# Side-chain replacements in a nanobody against a bacterial sulfurtransferase

The target is a bacterial sulfurtransferase.

Target sequence: MSDILKRIHSPASVRNDPNGNLFGAIPWSEHEAIERAAEIGITMNDNQWDIVLFVRDYYRGRGDEASAREVMKALGEEFAGDGGRKWLYQCFPGGPVNQASFIAGIPIPSGASDPSFGSRL

Starting nanobody, numbered sequentially along the chain: QVQLVESGGGVVQPGRSLRLSCAASGSDLKLKLMGWYRQAPGKQRELVASIWSSSRTGNYADSVKGRFTISRDNSKNTMYLQMNSLKPEDTAVYYCYAYFTSSTFGGQTVLSLYWGQGTQVTVSS

The predicted pose of the binder on its target:
């Protein structure tokens, strides 16, 4: 038994699952996110947290099936009221999908780091 | 510091409705995202629904889409889950959760996750 939930075994740990390990989600914490952001020169403000939380939630629903283009489209639609893709690149100049996925501790979607076809996603 | 208090659970017949509430209390934290998980006996917990502080729509698990509606009253820091057309498989303890941010030194914000104590929903004839 290597399931982290089985090792915890308490109602309090169910209520206080700050790492989001439920239902096979990749382990992660706000501390880890801040450390990852620092590695790529990103200061985590409210806007960055919104985007990072969104990509984690999107990953829980789609897993490895979503391409970088699909994630970028979803981000553009969700944050259209904030300025869409232009605003997303202001938050994450090195690519919203690439940088937010890295900080979120999830696999970077296919095509996010491919410079062959233009701007990094 | 932050407390999440669920209410509205109970016992109902299939096809009926319930409305859950989750009230957040806390003075200095900025609410980002709220949602509901549920856990039935002997089963894994599952995400039910979530709603962003800035979003106009909620996200839903496939099993509840079209039947459940999540909404927020930002003036009261309260989230609601309207559960219609309830089925026996919706029987579970429902936990609200919320992410908050607060400012730190140097302009960075910190994200914190809080959970409620849970409220029982039982759907049986």
């Amino acid at each position: 038994m290597s399931d982290i939930l089985k090792r915890i075994h308490s109602p309090a740990s169910v209520r206080n699952d700050p790492n989001g390990n439920l239902f096979g989600a990749i382990p992660w914490s706000e501390h880890e996110a801040i450390e990852r952001a620092a590695e790529i020169g990103i200061t985590m403000n409210d806007n960055q947290w919104d985007i990072v939380l969104f990509v984690r939630d999107y990953y829980r629903g789609r897993g490895d099936e979503a391409s970088a283009r699909e994630v970028m489209k979803a981000l553009g639609e969700e944050f259209a009221g904030d300025g869409g893709r232009k605003w997303l690149y202001q938050c994450f100049p090195g690519g919203p999908v690439n940088q937010a996925s890295f900080i979120a501790g999830i696999p970077i979607p296919s095509g996010a780091s491919d410079p062959s076809f233009g701007s990094r996603l | 510091q932050v407390q999440l208090v669920e209410s509205g659970g109970g016992v109902v017949q299939p096809g009926r409705s319930l409305r859950l509430s989750c009230a957040a209390s806390g003075s200095d934290l900025k609410l980002k995202l709220m949602g509901w998980y549920r856990q039935a006996p002997g089963k894994q917990r599952e995400l039910v629904a979530s709603i962003w502080s800035s979003s106009r729509t909620g996200n839903y698990a496939d099993s509840v889409k079209g039947r459940f509606t999540i909404s927020r009253d930002n003036s009261k820091n309260t989230m609601y889950l309207q559960m219609n057309s309830l089925k026996p498989e919706d029987t579970a303890v429902y936990y609200c959760y919320a992410y908050f941010t607060s400012s730190t030194f140097g302009g960075q914000t910190v994200l914190s996750l809080y959970w409620g104590q849970g409220t029982q929903v039982t759907v049986s004839s």

All structures and binding effects described here are inferred by computation, not observed in experiments.

## V110A

The starting nanobody is the first template, the best design so far against which a mutant is judged. Its V110, in CDR3, only grazes target E30 and W49. Replacement with alanine is predicted to be harmless but brings no gain, so the template stays. A110 makes the same light contacts, and the backbone of binder L111 gains a hydrogen bond to E30. The valine branches probably contribute little.

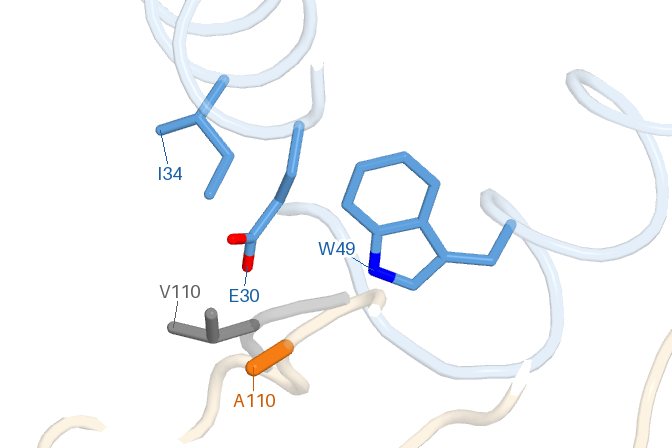
V110A beside target E30, I34 and W49, with the old side chain gray, the new one orange and target residues blue. Throughout, dashed lines are the polar contacts of just the one model drawn; a bond that most other predictions lack is treated as absent in the text.

## T109G/L113R

Both replacements fall in CDR3. T109 hydrogen-bonds to target W49 and the M44 backbone and rests against N45, while L113 lies on target P18. The pair brings a large predicted loss, and the mutant cannot be placed reliably on the target. Glycine removes a hydroxyl and may loosen the loop, and arginine puts a charge at a nonpolar contact. Either could be responsible.

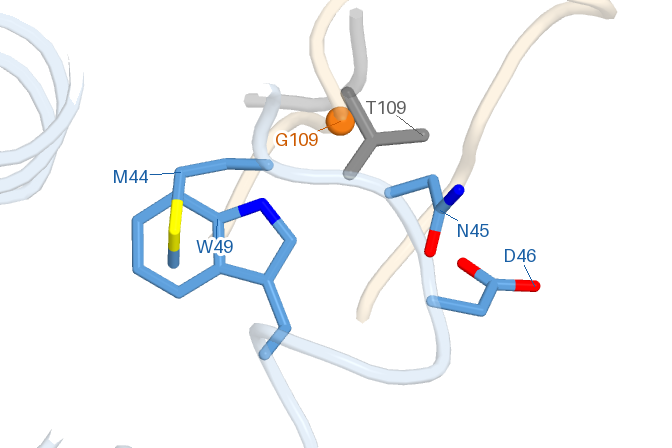
T109G with target M44, N45, D46 and W49.

## K30H

In CDR1, K30 forms a salt bridge with target D46. With histidine here, predicted affinity falls. H30 still hydrogen-bonds to D46, but the nanobody shifts. A shorter, mostly neutral side chain is probably a poor substitute for lysine opposite a carboxylate.

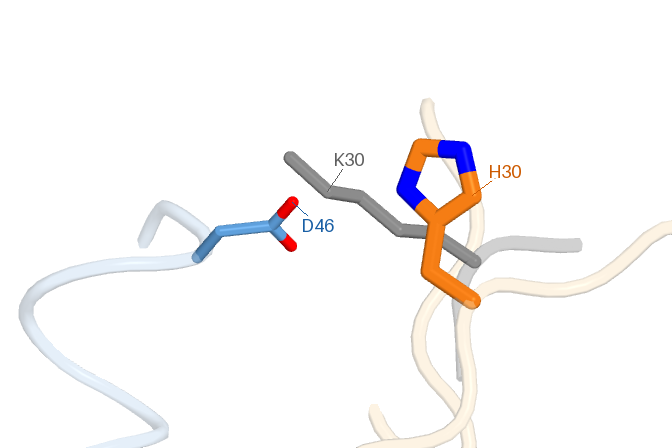
K30H with target D46.

## G107E

G107 of CDR3 skims target T43 and N45. Glutamate leaves predicted affinity about level and is not kept. E107 only brushes T43, M44 and N45, while binder T109 adds a hydrogen bond to target D46. This position seems peripheral enough to accommodate a charge.

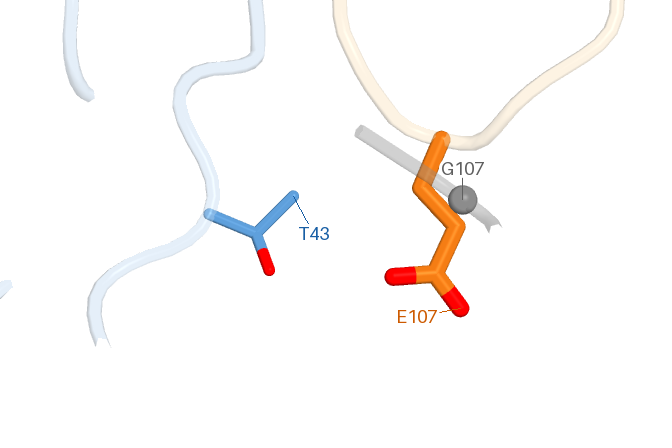
G107E with target T43.

## L111E

L111 of CDR3 nestles against target W28, E30, W49 and L53. Glutamate is predicted to destabilize the complex severely. No dependable binding arrangement emerges. A carboxylate would have to shed water to enter this largely hydrophobic patch and would face E30 there, both likely penalties.

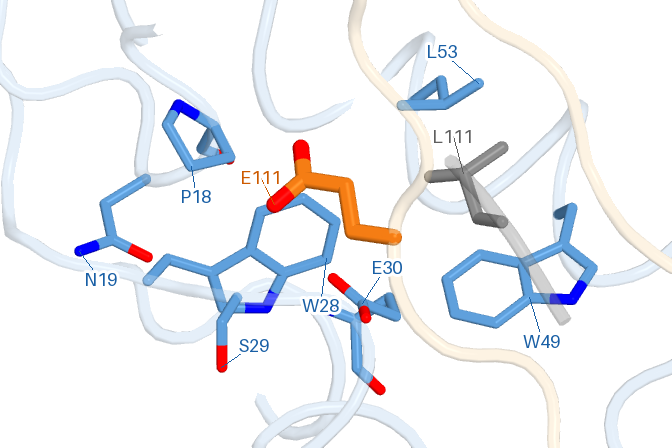
L111E, overlaid on the template's arrangement, with target P18, N19, W28, S29, E30, W49 and L53.

## W52L

W52 of CDR2 leans on target L53 and F54. The replacement gives a large predicted gain, and this mutant becomes the template. L52 touches the same residues, so the contacts alone do not explain the improvement. Leucine may supply the necessary hydrophobic surface while fitting against the helix more easily than a bulky indole.

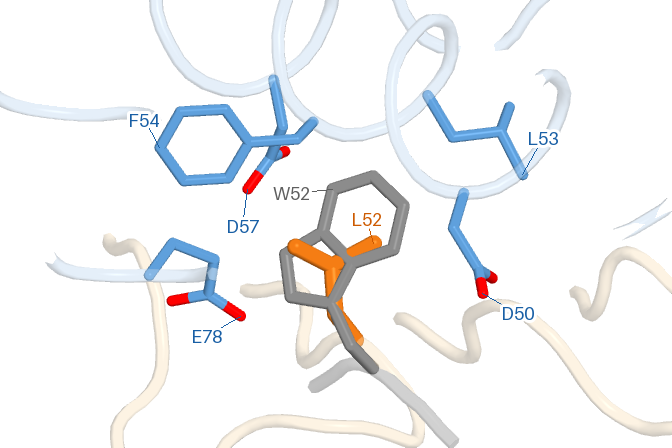
W52L with target D50, L53, F54, D57 and E78.

## S50R

In the W52L template, S50 of CDR2 hydrogen-bonds to target D57. Arginine is predicted to weaken binding greatly. R50 does form a salt bridge with D57, but the nanobody moves, separating binder L33 from target L53 and breaking the bond between binder S55 and target E78. The site probably lacks room for a long side chain, however complementary its charge.

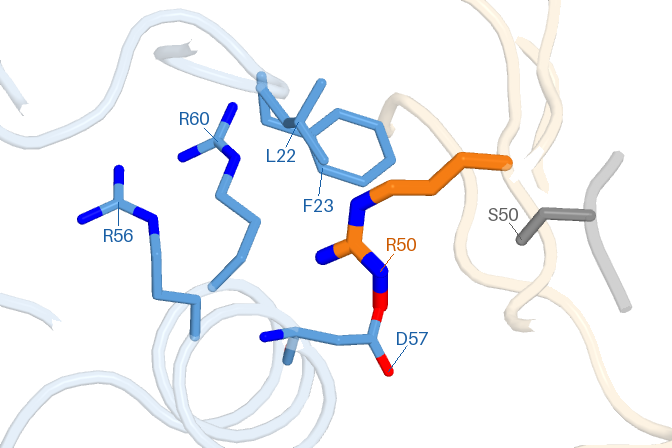
S50R with target L22, F23, R56, D57 and R60.

## N59D

N59, also in CDR2, hydrogen-bonds to target D57 in the starting model. Aspartate is predicted to be harmful. The nanobody adopts another orientation, with D59 against target E32 and near the like charge of E35. Repulsion from D57 may be what disfavors the original arrangement.

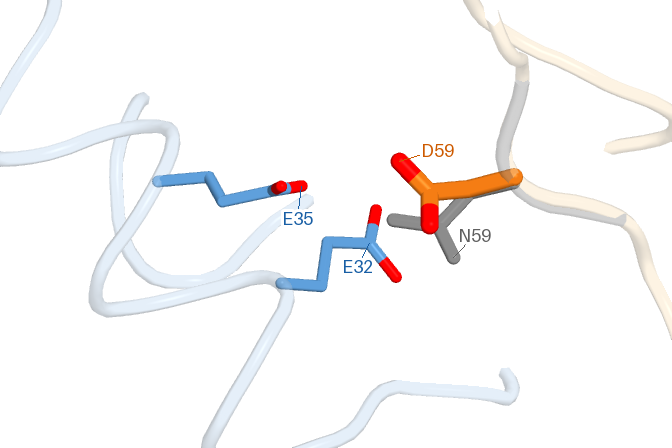
N59D with target E32 and E35, the template overlaid on the mutant's model.

## N59R

Here arginine takes the place of the same asparagine, the partner of target D57. Predicted affinity hardly moves, and N59 is retained. R59 lies along target F54 and Y58, while binder L47 reaches D57 and binder L52 reaches D50 and F79. The new packing may offset the lost hydrogen bond, without the repulsion expected from aspartate.

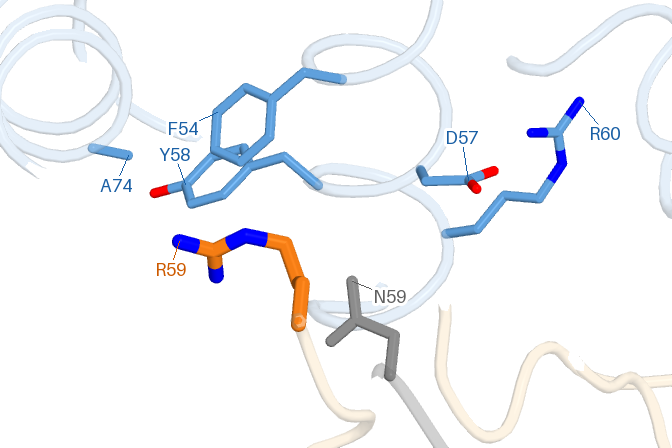
N59R with target F54, D57, Y58, R60 and A74.

## Q108L/L113Q

In CDR3, Q108 contacts target I34 and T43 and hydrogen-bonds to the M44 backbone, while L113 covers target P18. Together the replacements are predicted to destabilize the complex. L108 keeps only I34, Q113 merely grazes target E30, and the nanobody shifts, bringing its framework R45 onto P18. Losing either the hydrogen bond or the leucine contact could account for the result.

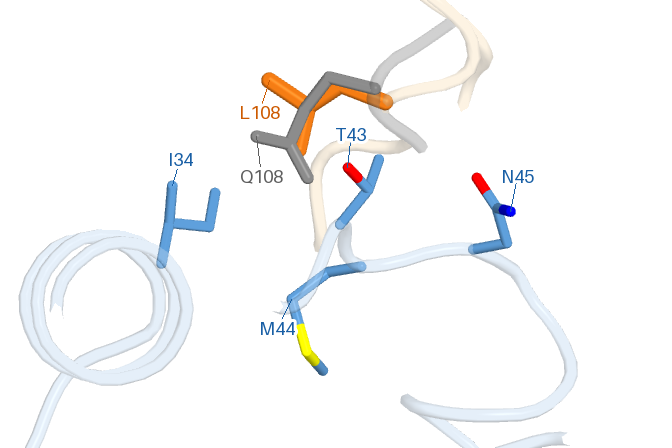
Q108L with target I34, T43, M44 and N45.

## S55T/R56P

S55 of CDR2 hydrogen-bonds to target E78, and its neighbor R56 has no consistent partner on the target. The pair is predicted to be helpful and joins W52L in the template. T55 keeps the hydrogen bond and also presses against E78 and F79, whereas P56 only skims E78. The nanobody shifts, adding contacts from binder L47 to target D57 and from L52 to target D50 and F79. Threonine's extra methyl may improve packing and proline may shape the loop, but their effects cannot be separated.

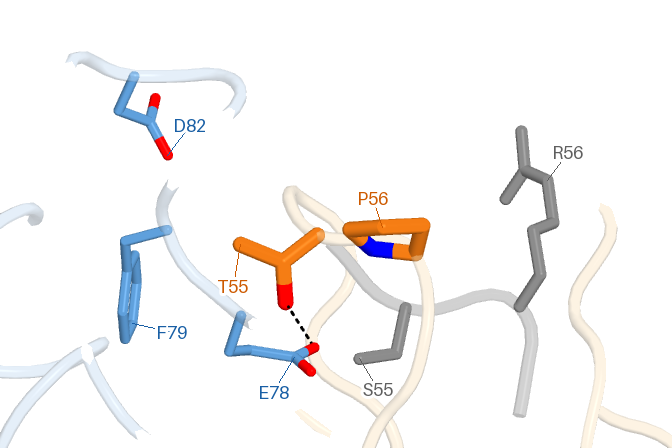
S55T/R56P with target E78, F79 and D82.

## G58N

G58 of CDR2 hydrogen-bonds through its backbone to target E78. With asparagine, predicted affinity falls sharply. The nanobody docks differently, and N58 finds no lasting contact. Glycine probably permits a close approach or a backbone conformation that a side chain obstructs.

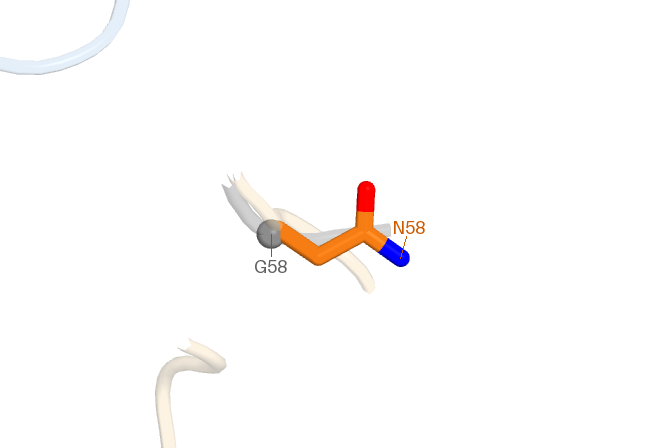
G58N, with the template overlaid on the mutant's model and no target residue drawn.

## K32M

K32 of CDR1 lies against target D46 and forms salt bridges with D46 and D50. Methionine produces a large predicted loss. The nanobody settles in a different orientation, with M32 against target E39 and I40. Methionine has much of lysine's shape but no charge, which suggests that charge pairing anchors this loop.

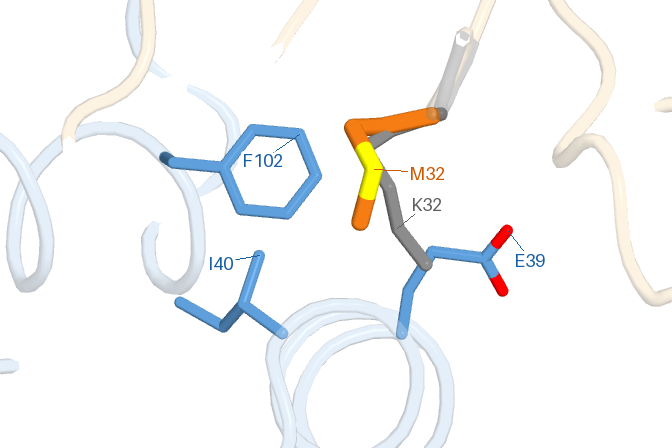
K32M with target E39, I40 and F102, the template overlaid on the mutant's model.

## S50K

Lysine now replaces S50, the CDR2 serine hydrogen-bonded to target D57. It is predicted to be very harmful. The binding arrangement changes, and K50 pairs with target E32 instead. As with arginine, the likely problem is excess length at a site suited to a small polar group.

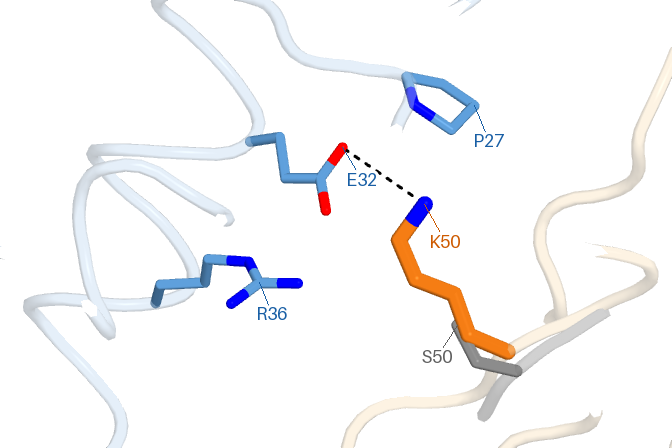
S50K with target P27, E32 and R36, the template overlaid on the mutant's model.

## K32R

This mutant puts arginine at K32, the CDR1 residue that bridges target D46 and D50. It is predicted to strengthen binding, and the template becomes K32R/W52L/S55T/R56P. R32 preserves the salt bridges, although binder K30 no longer packs closely against D46. The contacts show no obvious source of the gain. The broad guanidinium group may span the aspartates with better geometry while supplying the charge that methionine lacks.

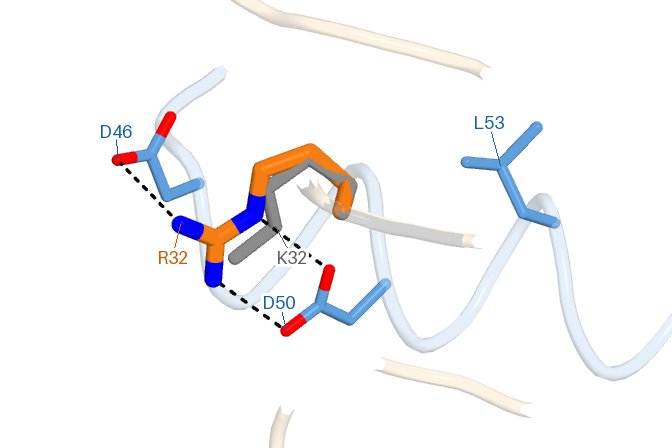
K32R with target D46, D50 and L53, the template overlaid on the mutant's model.

## L111N

In this template, L111 of CDR3 sits against target E30, W49 and L53. Asparagine is predicted to weaken binding substantially. N111 holds no stable contact, and the nanobody slides. Binder R32 gains target W49 and L53, and L33 gains D57, but binder T55, T57 and G58 lose contacts with target E78. Since a neutral amide fares badly as well as glutamate, the patch appears to need a hydrophobic partner.

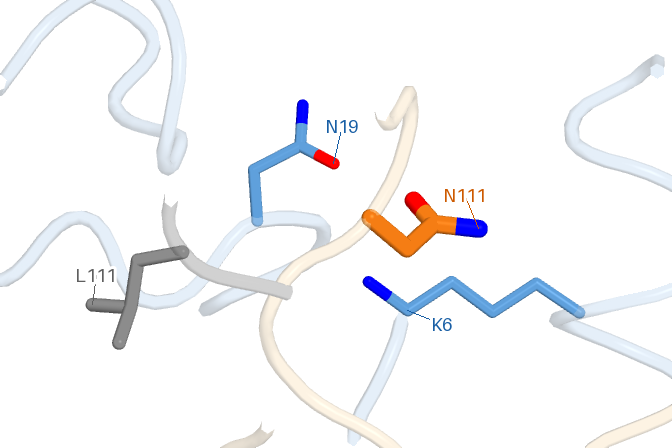
L111N with target K6 and N19, the template overlaid on the mutant's model.

## T55D

T55 of CDR2 hydrogen-bonds to target E78 and fits against E78 and F79. A large predicted loss follows its replacement with aspartate. D55 sits close to the like charge of E78, and the nanobody shifts. Binder S54 loses its hydrogen bond to target D50, and the T57 and G58 backbones lose theirs to E78, despite new contacts from L52 and N59. Serine and threonine can donate a hydrogen bond to E78, whereas aspartate probably repels it.

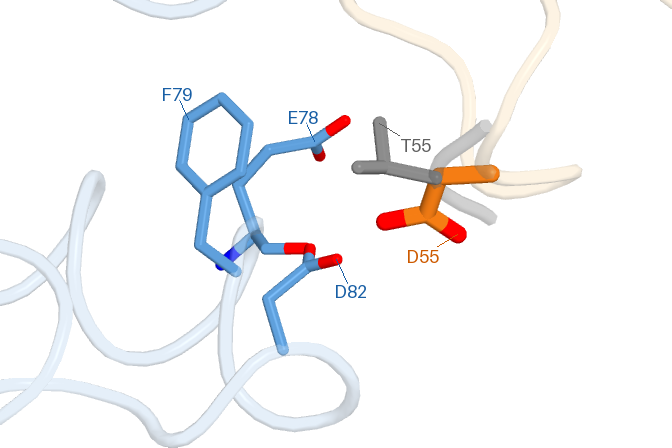
T55D with target E78, F79 and D82.

## P56V

P56 of CDR2 makes only glancing contact with target E78. Valine is predicted to be neutral, so proline stays. V56 touches E78 just as lightly, although the backbone of binder T57 loses its hydrogen bond to that residue. The proline ring therefore seems dispensable, though this does not show whether the earlier predicted gain came from adding T55 or removing R56.

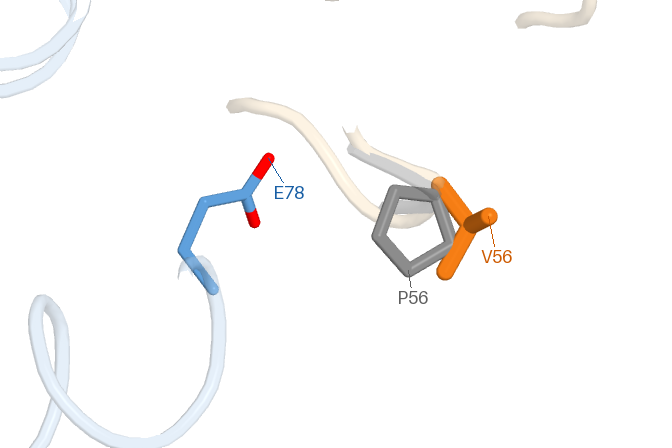
P56V with target E78.

## The resulting design

The best design carries K32R/W52L/S55T/R56P. Its interface is modelled with confidence, and its predicted affinity is far above that of the starting nanobody.

Final sequence: QVQLVESGGGVVQPGRSLRLSCAASGSDLKLRLMGWYRQAPGKQRELVASILSSTPTGNYADSVKGRFTISRDNSKNTMYLQMNSLKPEDTAVYYCYAYFTSSTFGGQTVLSLYWGQGTQVTVSS

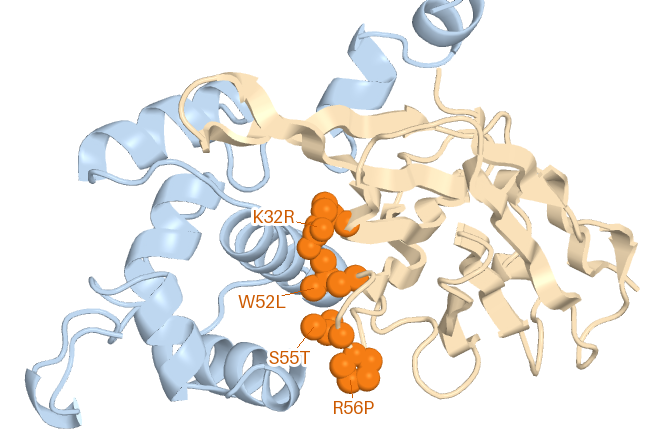
The whole final complex, with the target pale blue, the nanobody pale orange and the side chains that differ from the start as orange spheres.

## What the target asks of a binder

The predictions favor positive charge in CDR1, opposite target D46 and D50. Lysine is preferred to histidine at binder position 30, and arginine to lysine at 32, where methionine should be avoided.

In CDR2 they favor a compact fit. Leucine suits position 52, against target F54 and F79, better than tryptophan. Position 50 calls for a small polar partner for target D57, since lysine and arginine both displace the nanobody. Near target E78, the models prefer a hydroxyl at 55 and glycine at 58. Aspartate is disfavored at both 55 and 59, probably because of neighboring target carboxylates.

In CDR3 the predictions favor hydrophobic leucine at 111, against target W49 and L53, over a polar or acidic residue. Q108 and T109, which hydrogen-bond to the target M44 backbone, and L113, on target P18, are best retained, although they were changed only in pairs. Positions 56, 107 and 110 touch the target lightly and appear to offer the most freedom.